# Side-chain swaps in a nanobody against a metal-dependent hydrolase

Target, a metal-dependent hydrolase: MNARGHFLVGAATGIALSLTKQLIQKELYPAREFDFGECATYALVGGGMALVPDLLEPSLRNPNHRQFCHSVVFGGLVLYACCGKHTHSLPVAARDLLAVGAMAYCSHLSVDALTPRSIRFC

Starting nanobody (VHH): QVQLQESGGGLVQPGGSLRLSCAASGSSSSPDDMGWYRQAPGKQRELVAAIDSGGGADYADSVKGRFTISRDNAKNTVYLQMNSLKPEDTAVYYCTALRVFALEFYWGQGTQVTVSS

The site spanned two main stretches of the target. One ran along a helix bearing Lys21, Ile24, Gln25 and Leu28 into a loop from Tyr29 to Glu33. The other ran from His88 to Ala99 and included Val92, Arg95 and Asp96. Numbering is sequential along each chain and follows no antibody scheme.

All structures and binding outcomes here were predicted in silico, and none was measured.

## Candidate 1: D33L

Leucine replaced CDR1 Asp33, which hydrogen-bonded to target Gln25 and lay against Tyr29. Predicted affinity held level, and the starting design remained the running best. Leu33 touched target Gln25, Tyr29 and Arg32, while binder Asp58 gained a salt bridge to Arg32. These contacts may have offset the lost hydrogen bond.

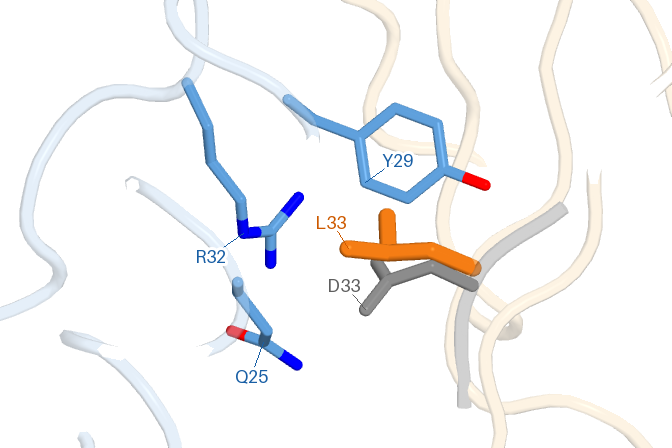
D33L, with the old side chain in gray, the new one in orange, and target Gln25, Tyr29 and Arg32 in blue. Throughout, dashed lines are the polar contacts of just the one model drawn; the text counts only contacts that most of the models share.

## Candidate 2: F101Y

CDR3 Phe101, resting against target Lys21 and Asp96, became tyrosine. The swap was expected to leave affinity about the same and was not kept. Tyr101 retained both contacts and hydrogen-bonded to the backbone of target Leu17, perhaps only repaying the cost of taking its hydroxyl out of water.

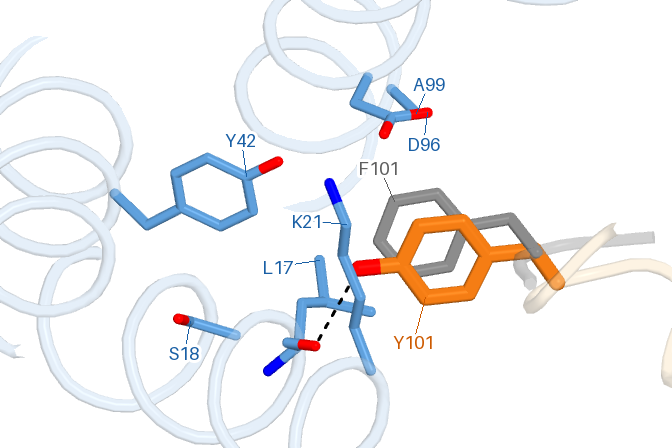
F101Y among target Leu17, Lys21, Tyr42 and Asp96.

## Candidate 3: P31Y

Tyrosine took the place of CDR1 Pro31, which only grazed target Val92. Predicted affinity rose, and this became the running best. Tyr31 made just as little contact, binder Ser29 lost its hydrogen bond to target Arg95, and binder Arg99 now sat near that like charge. The contacts did not explain the gain, though removing proline may have relaxed the loop.

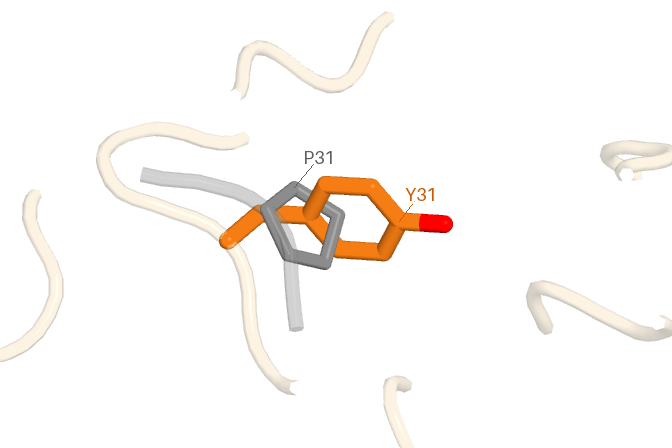
P31Y, with no target residue near enough to be drawn.

## Candidate 4: F105I

CDR3 Phe105, which covered target Leu28 and Tyr29, was swapped for isoleucine. With no real change in predicted affinity, the running best stood. Ile105 reached only Leu28, and two salt bridges to target Arg32 disappeared, while binder Leu98 gained contact with target Ile24. A smaller hydrophobic side chain seemed adequate here.

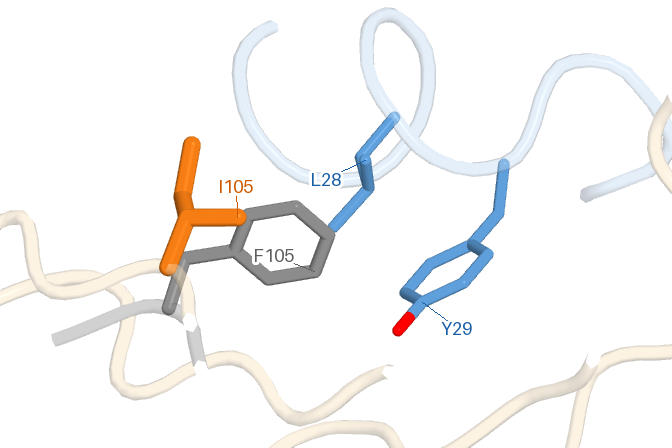
F105I beside target Leu28 and Tyr29.

## Candidate 5: G35S

Serine replaced CDR1 Gly35, which lay just within reach of target Tyr29. Predicted affinity fell, so glycine stayed. Ser35 pressed against Tyr29, but binder Tyr37 and Thr96 lost their packing on that ring. Even a small side chain probably intruded on the space the target tyrosine needed.

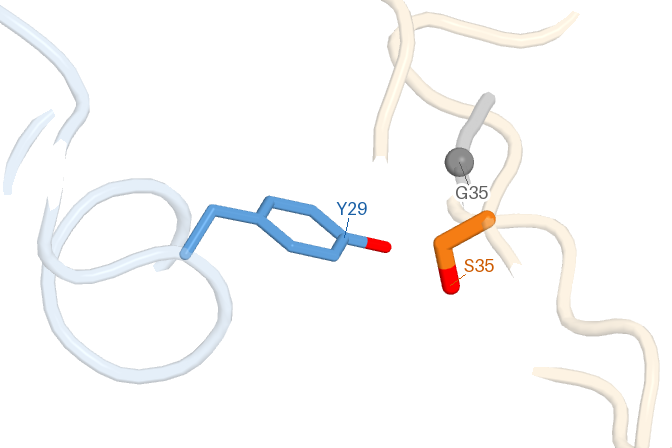
G35S next to target Tyr29.

## Candidate 6: T96E

CDR3 Thr96, which both touched and hydrogen-bonded to target Tyr29, became glutamate. This was expected to reduce affinity sharply and was discarded. The complex could not be modelled reliably, leaving no contacts to interpret. A longer, charged side chain plausibly fitted poorly in the close quarters around the ring.

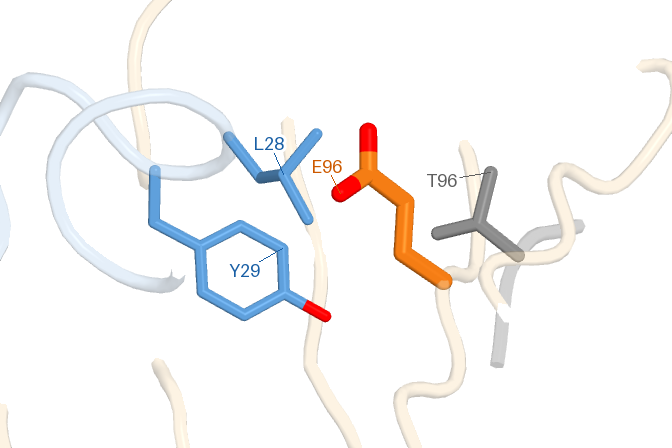
T96E with target Leu28 and Tyr29.

## Candidate 7: L98N

Asparagine replaced CDR3 Leu98, which nestled against target Gln25, Leu28 and Tyr29. Predicted affinity fell below that of the running best. Asn98 hydrogen-bonded to Tyr29 but gave up the leucine's packing, and binder Tyr37 also lost contact with the ring. A polar bond apparently could not substitute for nonpolar surface here.

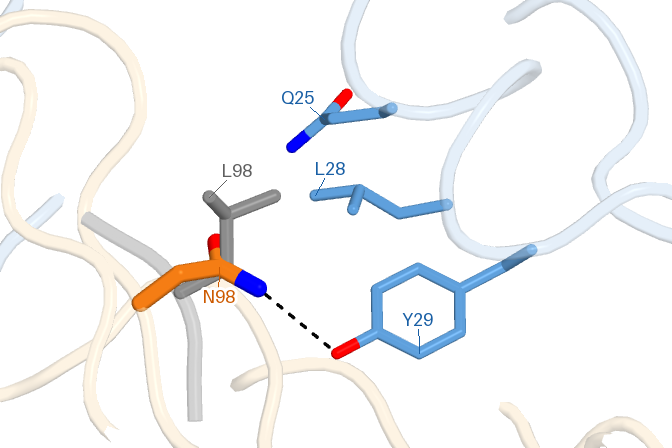
L98N facing target Gln25, Leu28 and Tyr29.

## Candidate 8: G35E

Binder Gly35, in marginal contact with target Tyr29, was changed to glutamate. A steep fall in predicted affinity ruled the swap out. No trustworthy binding geometry emerged. Crowding of Tyr29, as suspected with serine, was a likely cause, perhaps compounded by burying a charge.

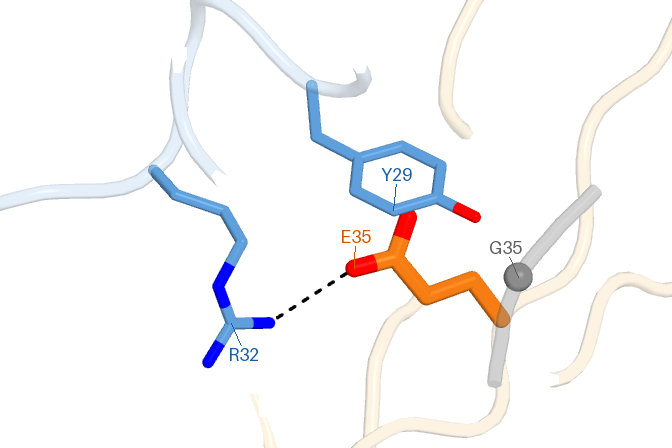
G35E near target Tyr29 and Arg32.

## Candidate 9: S30V

CDR1 Ser30, whose backbone hydrogen-bonded to target Arg95, became valine. The swap was expected to reduce affinity, and serine was retained. Val30 leaned on target Val92, but the bond to Arg95 was gone. The branched side chain may have shifted the backbone out of bonding position.

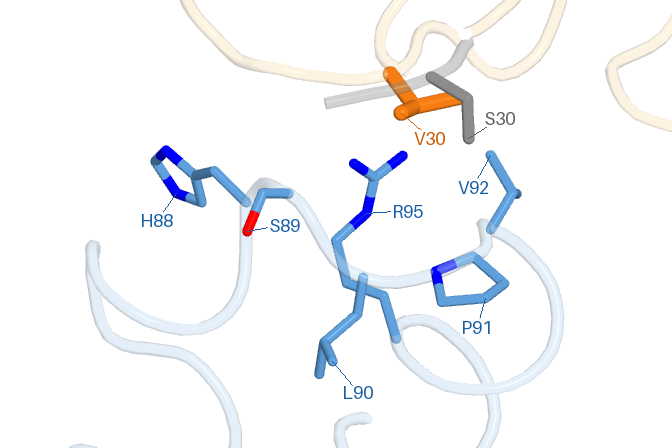
S30V alongside target His88 through Val92, and Arg95.

## Candidate 10: L98D

Aspartate was placed at binder Leu98, the residue lying across target Gln25, Leu28 and Tyr29. Predicted affinity fell heavily, and leucine stayed. Like asparagine, Asp98 offered only a hydrogen bond to Tyr29, and binder Tyr37 again lost its packing. The larger penalty suggested that a charge in this nonpolar patch cost more than polarity alone.

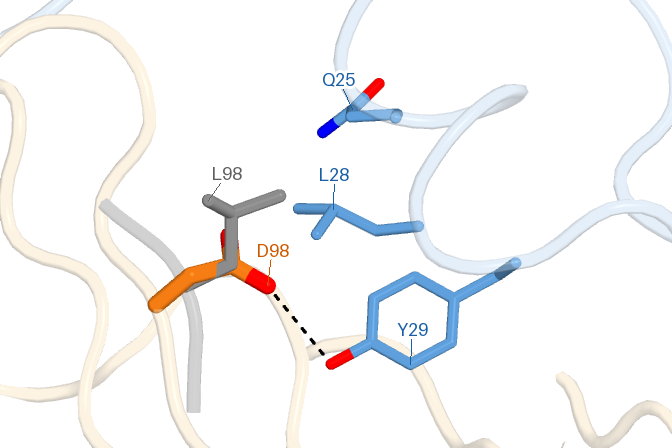
L98D opposite target Gln25, Leu28 and Tyr29.

## Candidate 11: D58Y

CDR2 Asp58, which sat against target Ala31 and Arg32, was swapped for tyrosine. The change was expected to enhance affinity, making P31Y+D58Y the running best. Tyr58 kept both contacts and extended to target Glu33. It probably helped by offering the loop more nonpolar surface, or by removing a negative charge near that glutamate.

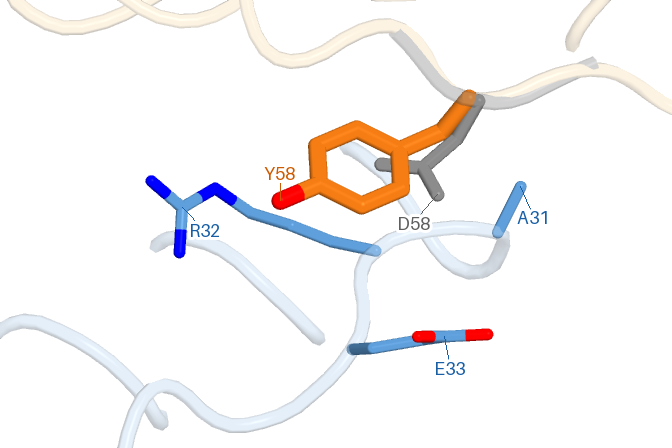
D58Y against target Ala31, Arg32 and Glu33.

## Candidate 12: Y58L

The binder's new Tyr58, spanning target Ala31, Arg32 and Glu33, was changed to leucine. Predicted affinity scarcely moved, so tyrosine was carried forward. Leu58 touched only Ala31 and Arg32. Neither the aromatic ring nor the Glu33 contact therefore seemed essential, and an uncharged side chain able to pack appeared sufficient.

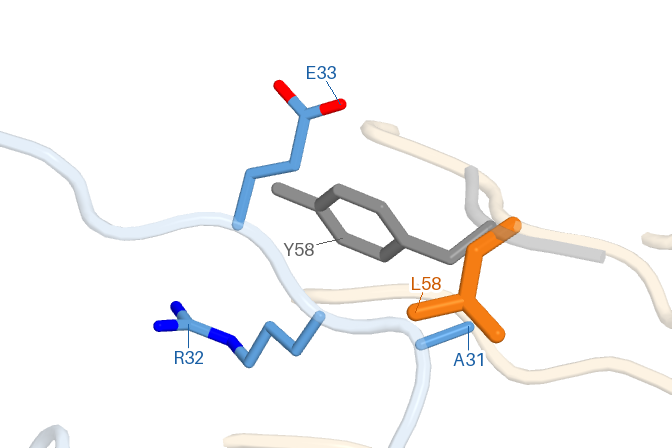
Y58L beside target Ala31, Arg32 and Glu33.

## Candidate 13: F105R

Arginine replaced binder Phe105, a neighbor of target Leu28 and Tyr29. Predicted affinity dropped, and the swap was set aside. Arg105 contacted only Leu28, while binder Tyr37 and Leu47 lost their packing on target Tyr29 and Pro30, respectively. Isoleucine had given up the direct Tyr29 contact without penalty, so the likelier problem was a long, charged group disturbing the hydrophobic cluster.

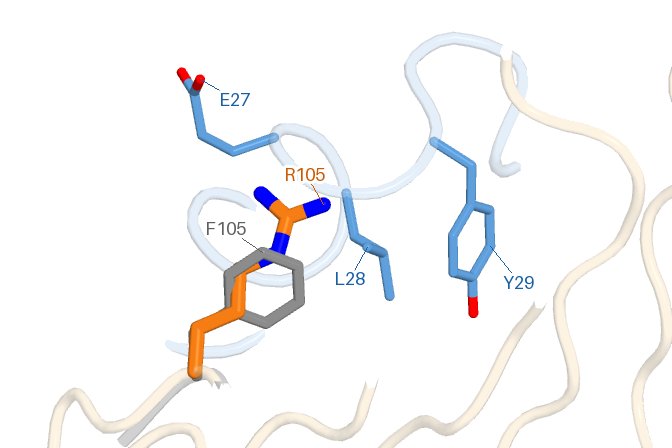
F105R with target Glu27, Leu28 and Tyr29.

## Candidate 14: S53Y

CDR2 Ser53, in contact with target Val92, became tyrosine. Affinity was expected to stay much the same, and the running best was unchanged. Tyr53 reached target Ala93 as well, but binder Ser30 lost hydrogen bonds to target His88, Ser89 and Leu90 as CDR1 formed others nearby. The gains and losses may have cancelled.

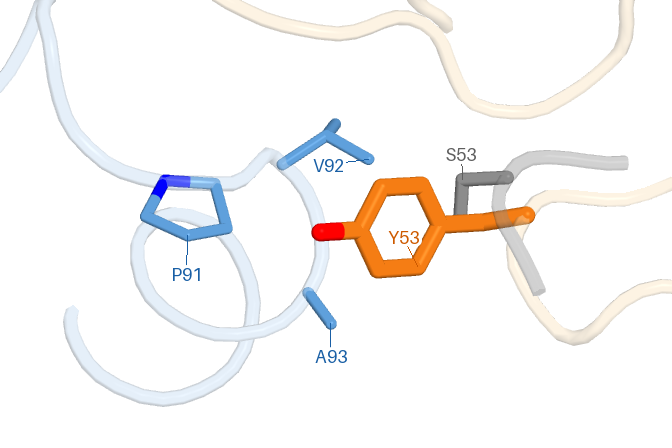
S53Y near target Pro91, Val92 and Ala93.

## Candidate 15: G35R

Binder Gly35, which hardly brushed target Tyr29, was swapped for arginine. Predicted affinity plunged, and glycine was kept. There was no dependable model of the bound state. With neutral, negative and positive replacements all unfavorable, lack of room was the simplest explanation.

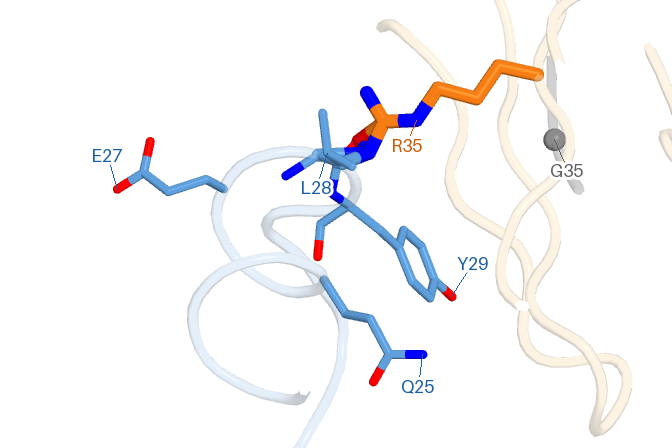
G35R among target Gln25, Glu27, Leu28 and Tyr29.

## Candidate 16: R99H

Histidine replaced CDR3 Arg99, which touched and hydrogen-bonded to target His88 but lay close to the positive charge of target Arg95. Predicted affinity rose, and the swap joined the running best. His99 rested against both residues and hydrogen-bonded to Arg95, while binder Phe101 gained contact with target Ala99. A mostly neutral histidine probably turned a repulsion into a favorable pairing.

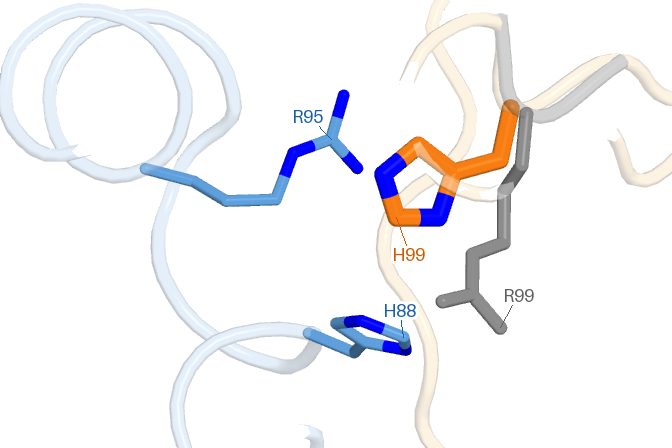
R99H with target His88 and Arg95.

## Candidate 17: D33Y

Binder Asp33 became tyrosine. In the running best, the aspartate hydrogen-bonded to target Gln25, touched Tyr29 and formed a salt bridge with Arg32. The swap was expected to reduce affinity greatly and was not adopted. Tyr33 kept only the Tyr29 contact, and binder Ser30 lost bonds to target His88, Ser89 and Arg95. Since leucine had been tolerated, albeit in the starting design, the ring's bulk displacing CDR1 seemed a better explanation than the lost charge alone.

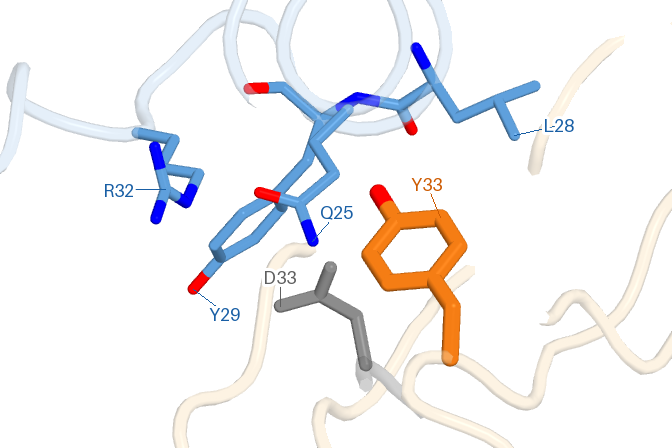
D33Y facing target Gln25, Leu28, Tyr29 and Arg32.

## Candidate 18: A102F

Phenylalanine replaced CDR3 Ala102, which only skimmed target His88. Predicted affinity fell, leaving alanine in place. Phe102 settled against His88, but binder His99 lost its own contact there, and binder Ser30 lost its bond to target Ser89. The ring may have competed with residues that were already well placed.

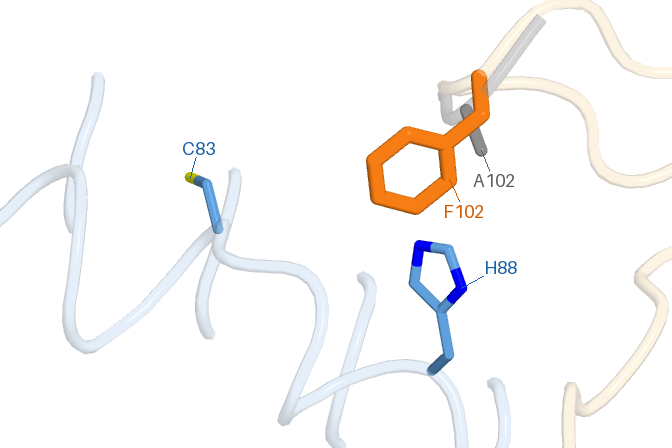
A102F beside target Cys83 and His88.

## The final design: P31Y+D58Y+R99H

The best design overall was candidate 16: QVQLQESGGGLVQPGGSLRLSCAASGSSSSYDDMGWYRQAPGKQRELVAAIDSGGGAYYADSVKGRFTISRDNAKNTVYLQMNSLKPEDTAVYYCTALHVFALEFYWGQGTQVTVSS

Its predicted affinity was far above that of the start, and its interface was modelled with confidence.

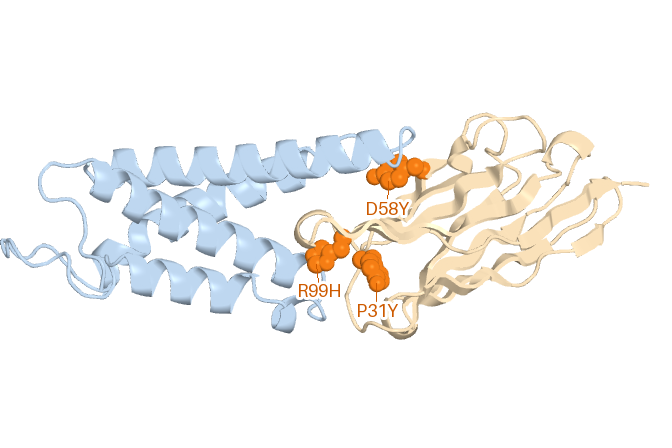
The whole final complex, with the target in pale blue, the binder in pale orange and the side chains of P31Y+D58Y+R99H as orange spheres.

## What this target wants from a binder

The predictions favored a snug, largely nonpolar pocket around target Leu28 and Tyr29, built from binder Tyr37, Leu47, Ala50, Thr96, Leu98 and Phe105. Within it, they preferred glycine at 35 to leave room, threonine over glutamate at 96, leucine over polar residues at 98, and a hydrophobic side chain at 105. Every charge introduced there lowered predicted affinity. Nearby, binder Val100 and Phe101 covered the helix around target Lys21, with tyrosine equally acceptable at 101.

Around target His88 and Arg95, the predictions favored binder Ser30 with its hydrogen bonds, and histidine over arginine at 99. Binder Asp32, never varied, formed salt bridges to target Lys21 and Arg95. Elsewhere on the binder, position 58 suited an uncharged packing residue such as tyrosine or leucine, and position 31 did better with tyrosine than proline for reasons the contacts left open. Position 33 accepted aspartate or leucine.

The models disfavored large rings at binder positions 33 and 102 and, more generally, gave no reward for new contacts made at the expense of the Tyr29 pocket or the hydrogen bonds of binder Ser30.